Engineer: The target is a bacterial protein tyrosine phosphatase: MSTEPKIRILYLCTGNSCRSQMAEAWTNHLKGHLIEARSAGVTPHGLDPGAVKAMAEAGLDISGQSSKDVDTLEHLEFDYVITLCDNAQRACPVFPAKTRVLHLPFDDPPRLAASARTEEEAMMHYRRVRDEIKAFVEKLPEVLTRDE

The starting design is a 79-residue minibinder: MSELERLKREFAELMGDDFPEFAKKYGVEESEENMFDRVMELMKKNPEAMRGLFELIRKNPKALKVYRKIRKLLAAEDQ

Predicted complex (target, then binder):
Amino acid sequence: MSTEPKIRILYLCTGNSCRSQMAEAWTNHLKGHLIEARSAGVTPHGLDPGAVKAMAEAGLDISGQSSKDVDTLEHLEFDYVITLCDNAQRACPVFPAKTRVLHLPFDDPPRLAASARTEEEAMMHYRRVRDEIKAFVEKLPEVLTRDE
Amino acid sequence: MSELERLKREFAELMGDDFPEFAKKYGVEESEENMFDRVMELMKKNPEAMRGLFELIRKNPKALKVYRKIRKLLAAEDQ
């Protein structure tokens, strides 16, 4: 039986539709032995199909993940909250003093994809951000503790 | 009256004297029209005080729900 405490991370963005879902999935997949990751939105509006497709191309099925309001997670404690867009940073709810709130913005794939001329151009935005988030997650947890 | 202004009034009604008493600690006189905004502006500069304010709000579940709606509307205004 494992008694090892995991680091608890909340990824927060506006809609909890793309970036924070990707970050949750990558973190639990690559670092699940060290980190328990969750995600939420300030104003959630559903899981993005482009995010589902991009993650599936990388071998991760996120279709069962949900877009959820950060206020529904108030009963949970987190060691880190990572805001992934400026709006999430500004609208971030209050957390206990022991919780470290960090800001690490990524480009917004649905917004960038809206101006794409083809589905392939649209998906390139999702794939790029998917892979940038993966690269960040590969540096966890060490990158979070460096600011001490 | 905007939805945001209605929610601020509802928040004040739900908090009763608790919010004006908190505001007074930080030098904000009770003004029916702008006390919420003045307090929130000061709390941006004082995270520990903001946590104290949030604990006060959280003791009143109805006020907490209204506060969360206000927070979400303020976030949407920046869009």

What is the site like?

Analyst: It is mostly loops and helix surface. One stretch of the target runs from Asn87 through Arg90 into a largely nonpolar loop containing Pro93, Val94, Phe95 and Pro96. Nearby are Val42, Thr43 and the acidic Asp69, Asp71 and Glu74. Every structure and binding outcome here is computed, not measured.

Engineer: Does the binder mutation M50R outperform the starting design at binding?

Analyst: No, it is predicted to underperform. Position 50 is in binder helix 4, but neither design can be placed reliably on the target, so contacts cannot explain the result. The start remains the working design.

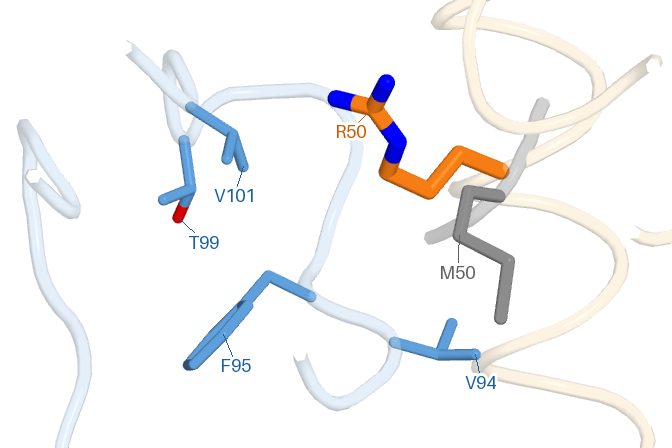
M50R near target Val94, Phe95 and Thr99, with the old binder laid onto the new pose, the old side chain gray, the new one orange and target residues blue. In every panel, a dashed line is a polar contact in that particular model; the text counts only contacts that most of the models share.

Engineer: Would you expect M50R/R51Q/F54Y to destabilise the complex?

Analyst: No, it is likely stabilised, and this becomes the working design. Helix 4 now has a defined place on the target loop. Binder Arg50 hydrogen-bonds to the backbone of Phe95, Pro96 and Thr99. Binder Gln51 rests on Pro96 and bonds to Ala97's backbone, while Tyr54 covers Val94, Phe95 and Pro96. M50R alone does not help, so at least one companion mutation seems necessary.

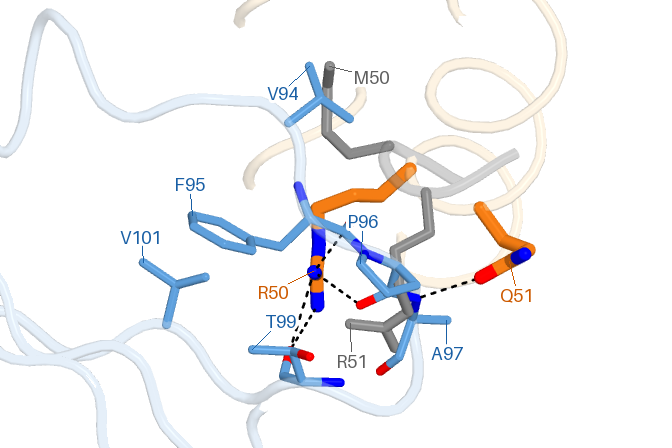
M50R and R51Q beside target Phe95, Pro96, Ala97 and Thr99, with the old binder laid onto the new pose.

Engineer: Does P47L/L64N/R71W/D78Q weaken or strengthen binding?

Analyst: It greatly weakens predicted binding, leaving no reliable placement. Binder Pro47, Leu64 and Asp78 only graze the target, but Arg71 in helix 5 forms a salt bridge with target Asp71, bonds to Ala91's backbone and lies against Pro93. Tryptophan cannot supply that charge, making R71W the main suspect, though it is not isolated.

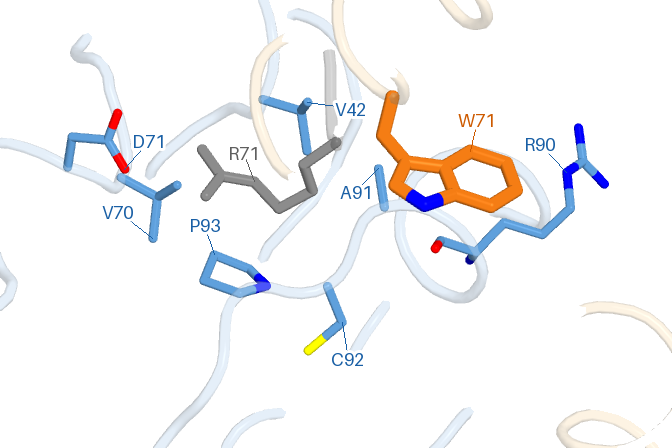
R71W among target Asp71, Ala91, Cys92 and Pro93.

Engineer: Does K44R outperform the working design?

Analyst: No, they are predicted to perform alike, so it is not kept. Lys44 in binder helix 3 has no lasting contact, and arginine merely brushes target Arg90.

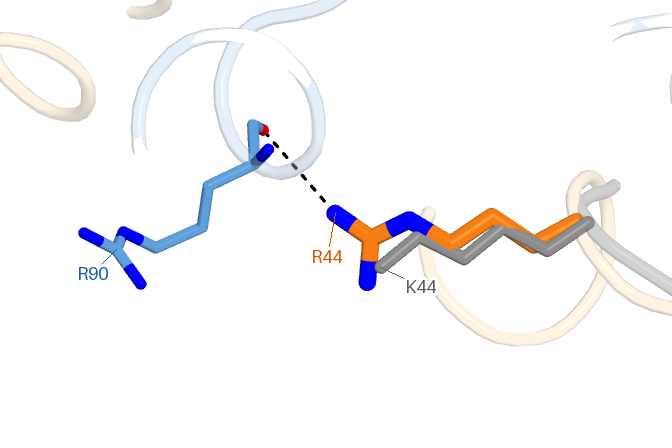
K44R near target Arg90.

Engineer: Would you expect L74I to destabilise the complex?

Analyst: No, the complex is likely stabilised, and L74I is carried forward. In binder helix 5, Leu74 makes a backbone hydrogen bond to target Arg90, whereas isoleucine nestles against that residue. Binder Ala75 loses its backbone bond to target Asn87, so the gain may come from a better side-chain fit.

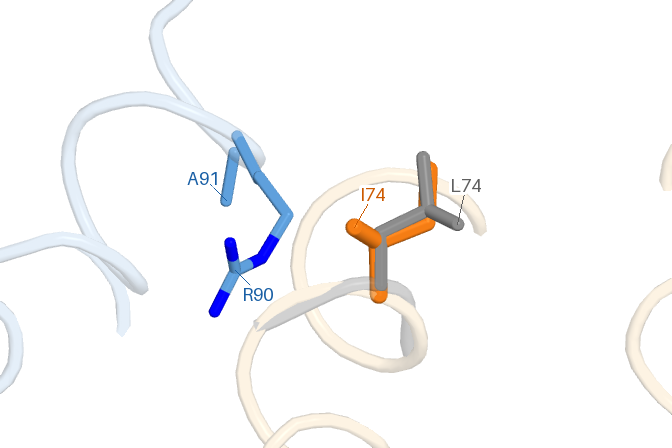
L74I beside target Arg90 and Ala91.

Engineer: Does R58K/K72R/A75V weaken or strengthen binding?

Analyst: It weakens predicted binding. Binder Lys72 in helix 5 bonds to the backbone of target Val42, leans on Thr43 and pairs with Asp69. Arginine pairs with both Asp69 and Asp71 but gives up the rest, possibly a poor trade. Binder position 75 meets Val42 either way, and position 58 loses a faint contact with target Glu74. The blame cannot be divided.

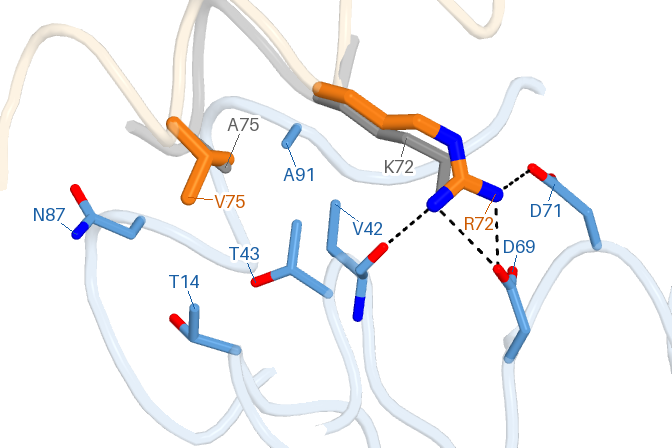
K72R and A75V near target Val42, Thr43, Asp69 and Asp71.

Engineer: Does R50L outperform the working design?

Analyst: No, it is predicted to underperform badly, with no dependable binding position. Leucine's side chain cannot donate the hydrogen bonds that binder Arg50 gives to the backbone of target Phe95, Pro96 and Thr99.

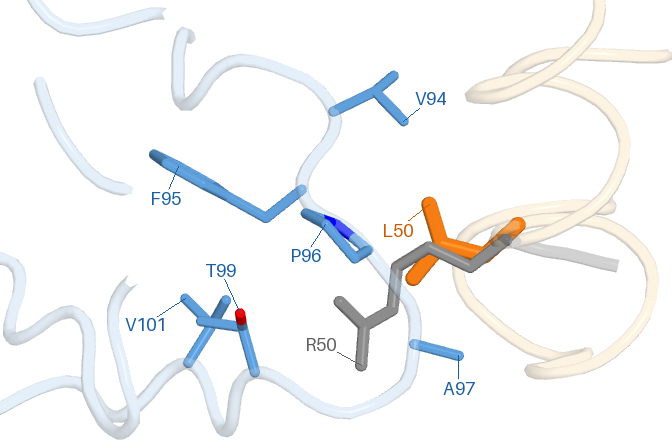
R50L beside target Phe95, Pro96 and Thr99.

Engineer: Would you expect R50M, restoring the original residue, to destabilise the complex?

Analyst: Yes, it is likely destabilised severely. Methionine is long and flexible but cannot make those bonds either, and the placement again becomes uncertain. Binder Gln51 and Tyr54 are still present, so the helix 4 residues appear to work as a set.

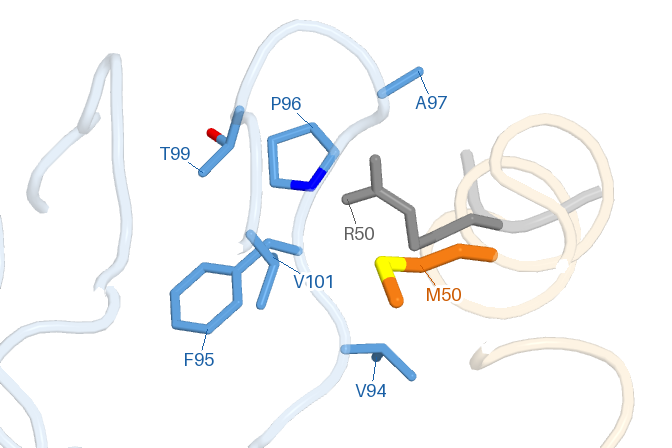
R50M beside target Phe95, Pro96 and Thr99.

Engineer: Does R9A/P20I/L42E/Q51R weaken or strengthen binding?

Analyst: It sharply weakens predicted binding, and no clear arrangement remains. Of the replaced binder residues, only Gln51 steadily engages the target, at Pro96 and the Ala97 backbone. Arginine may fit poorly there, though the other mutations could disturb the binder's fold.

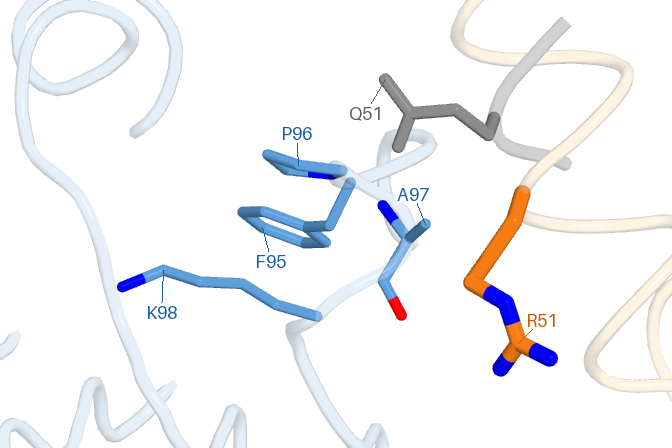
Q51R near target Pro96, Ala97 and Lys98.

Engineer: Does Y67H outperform the working design?

Analyst: Yes, it is predicted to bind better, and it is kept. Tyr67 in binder helix 5 sits against target Val94, while the smaller histidine hardly reaches it. The contacts do not explain this gain.

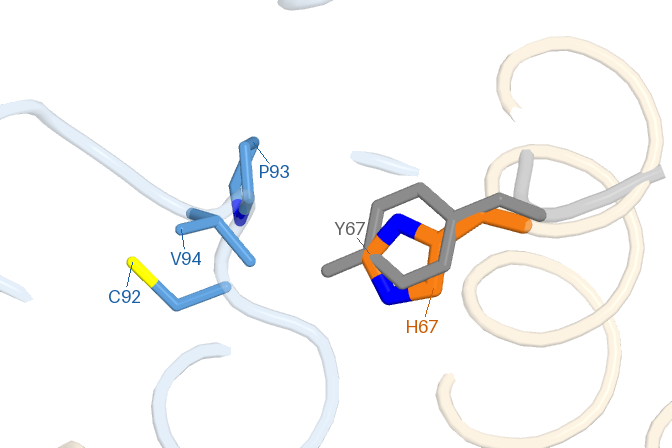
Y67H beside target Cys92, Pro93 and Val94.

Engineer: Would you expect M43K/R50H/Y54L/R71K to destabilise the complex?

Analyst: Yes, it is likely much less stable, and the binder cannot be placed with confidence. Every replaced residue is at the interface: binder Met43 on target Val94, Arg50 on the loop backbone, Tyr54 across Val94 to Pro96, and Arg71 paired with target Asp71. With so much changed, no single cause stands out.

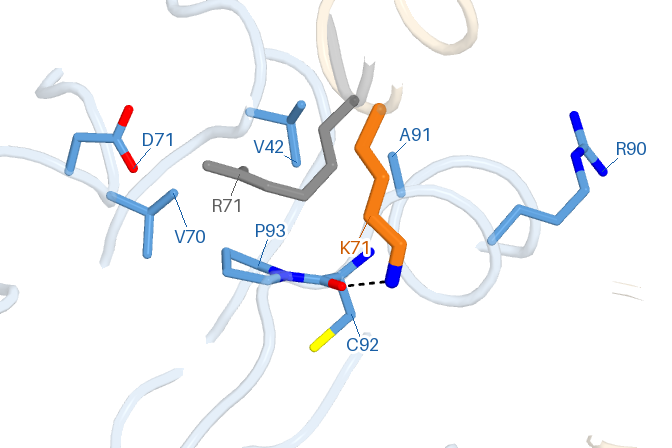
R71K among target Asp71, Ala91 and Pro93.

Engineer: Does Y54A weaken or strengthen binding?

Analyst: It greatly weakens predicted binding and leaves the placement unresolved. Alanine removes the binder ring that covers target Val94, Phe95 and Pro96, suggesting that this nonpolar patch needs a broad side chain against it.

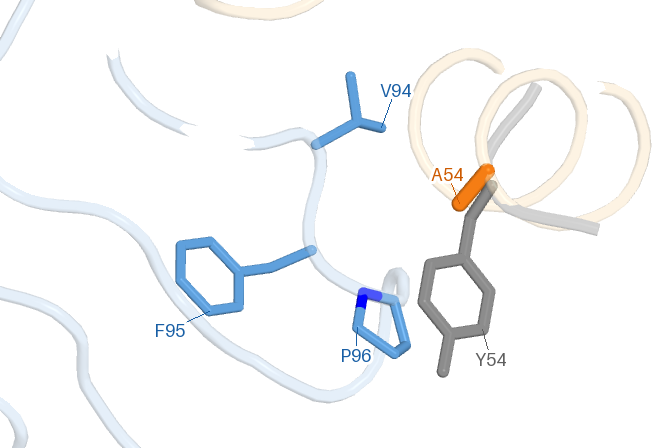
Y54A facing target Val94, Phe95 and Pro96.

Engineer: Does K72L outperform the working design?

Analyst: No, it is predicted to fall far short. In the working design, binder Lys72 bridges target Asp69 and Asp71, bonds to Val42's backbone and rests on Thr43. Leucine offers only nonpolar contact with Val42. This acidic spot seems to want a positively charged hydrogen-bond donor.

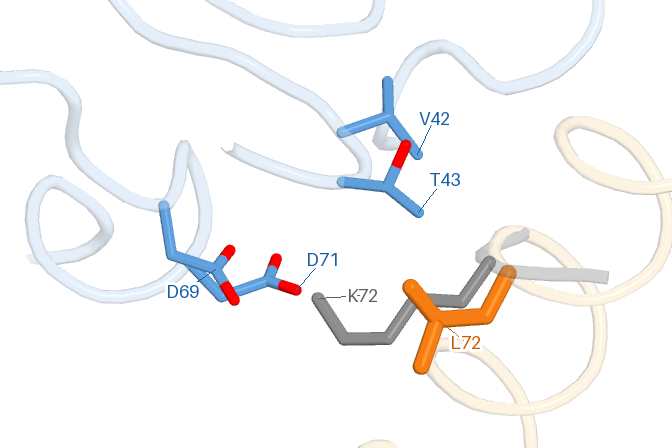
K72L among target Val42, Thr43, Asp69 and Asp71.

Engineer: Would you expect N34E/K44R/I57L/K62E to destabilise the complex?

Analyst: No, it is likely stabilised, and all four are carried forward. Leu57 in binder helix 4 settles against target Val94, which isoleucine only skims, and binder Arg44 now reaches target Gln89. Binder positions 34 and 62 stay out of contact, and Ile74 loses target Ala91. Closer packing may explain the gain, but I57L is not isolated, and K44R alone is neutral in an earlier design.

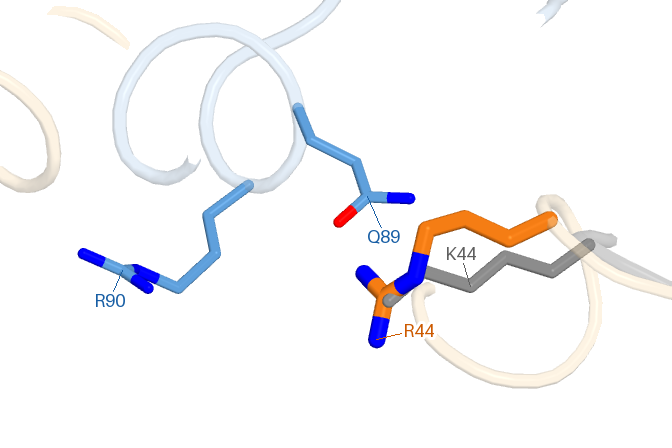
K44R near target Gln89 and Arg90.

Engineer: Does P20L/Y26F/E30A/R50Q weaken or strengthen binding?

Analyst: It strengthens predicted binding and becomes the working design. Binder Gln50 keeps the bonds to the backbone of target Phe95, Pro96 and Thr99, while its packing shifts from Phe95 to Pro96 and Ala97. A charge therefore seems unnecessary there. The other mutations make no steady contact but may contribute. Elsewhere, binder Ile74 regains target Ala91, Ala75 meets target Thr14 and Glu77 makes a backbone bond to target Asn87, while Asp78 loses a salt bridge to target Arg90.

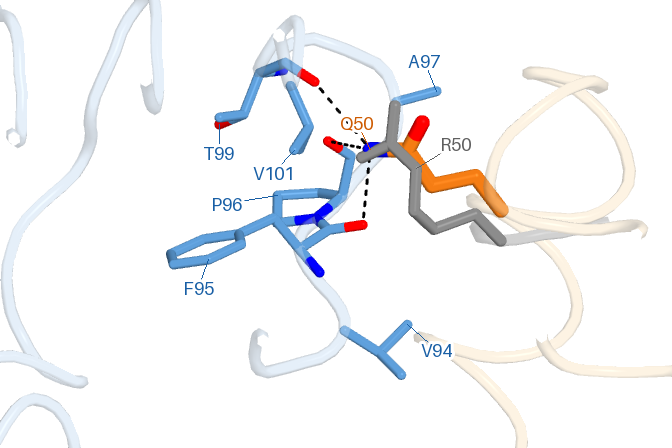
R50Q beside target Phe95, Pro96, Ala97 and Thr99.

Engineer: Does D37E/Q50K/Q51R/L73A outperform the working design?

Analyst: No, it is predicted to underperform by a wide margin. Binder Lys50 keeps the bonds to target Pro96 and Thr99 but not Phe95, and Arg51 trades glutamine's hold on target Pro96 and Ala97 for a glancing touch of Ala97. Binder positions 37 and 73 remain out of contact, and the links to target Thr14 and Asn87 disappear. Losing the glutamines is a plausible cause, though unproven.

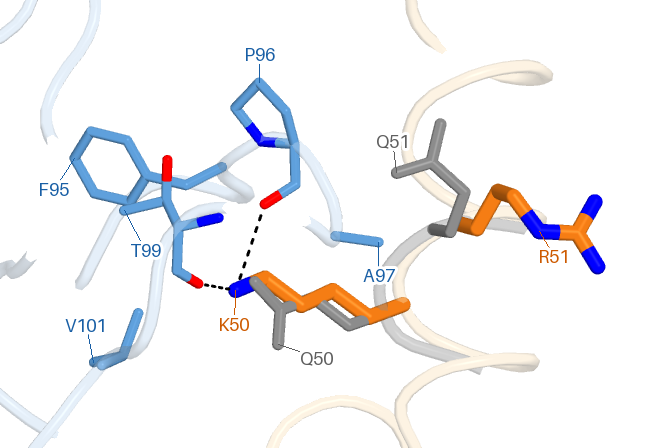
Q50K and Q51R beside target Phe95, Pro96, Ala97 and Thr99.

Engineer: Would you expect R68M/R71L/I74H/E77W to destabilise the complex?

Analyst: Yes, it is likely destabilised heavily. In binder helix 5, Arg68 and Arg71 form salt bridges with target Glu74 and Asp71 respectively, whereas their replacements only rest on Pro93 and Ala91. Binder His74 scarcely meets target Arg90, Trp77 lacks the bond to target Asn87, and Ala75 leaves target Thr14. Lost charge pairing probably matters, but its share is unknown.

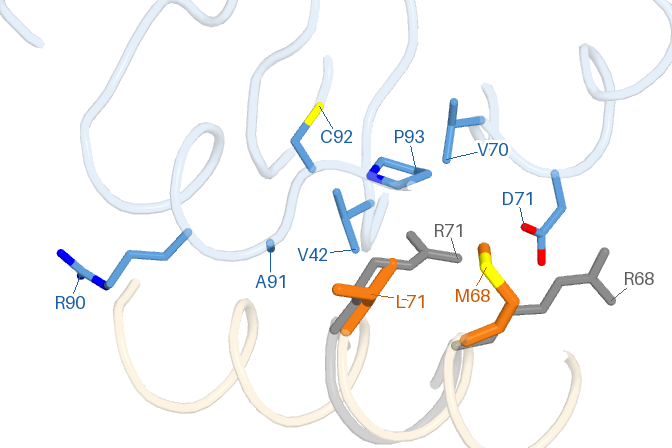
R71L and R68M near target Asp71, Ala91 and Pro93.

Engineer: Which design is best overall?

Analyst: The one carrying P20L/Y26F/E30A/N34E/K44R/M50Q/R51Q/F54Y/I57L/K62E/Y67H/L74I. It is predicted to bind far better than the start, with a confidently modelled interface: MSELERLKREFAELMGDDFLEFAKKFGVEASEEEMFDRVMELMRKNPEAQQGLYELLRKNPEALKVHRKIRKLIAAEDQ

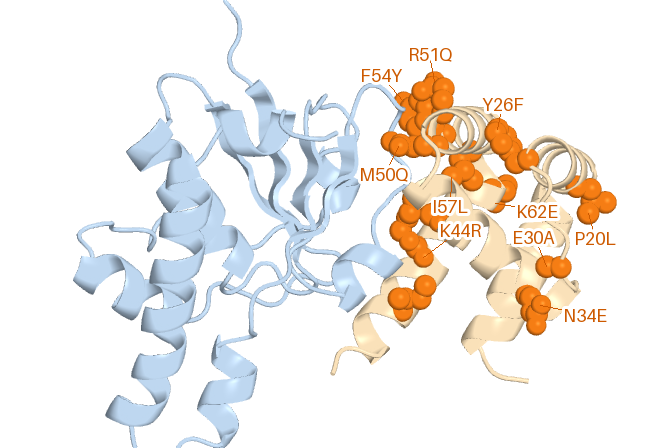
The whole final complex, with the target pale blue, the binder pale orange and side chains that differ from the start as orange spheres.

Engineer: What does this target want from a binder?

Analyst: At the target's Val94 to Thr99 loop, the predictions favor hydrogen bonds to the backbone alongside nonpolar cover. That means glutamine or arginine at binder position 50, together with glutamine at 51 and a broad ring such as tyrosine at 54. Binder Met43, Leu53 and Leu57 complete the packing around target Val94.

Facing the target's acidic patch, they favor positive charge on binder helix 5: most clearly Lys72, and also Arg68 and Arg71, whose evidence comes from combined mutations. Isoleucine at binder position 74 suits the surface of target Arg90 and Ala91.

They argue against nonpolar residues at binder positions 50 and 72, and against cutting 54 down to alanine. Less certainly, they disfavor arginine at 51 and removing the charges at 68 and 71.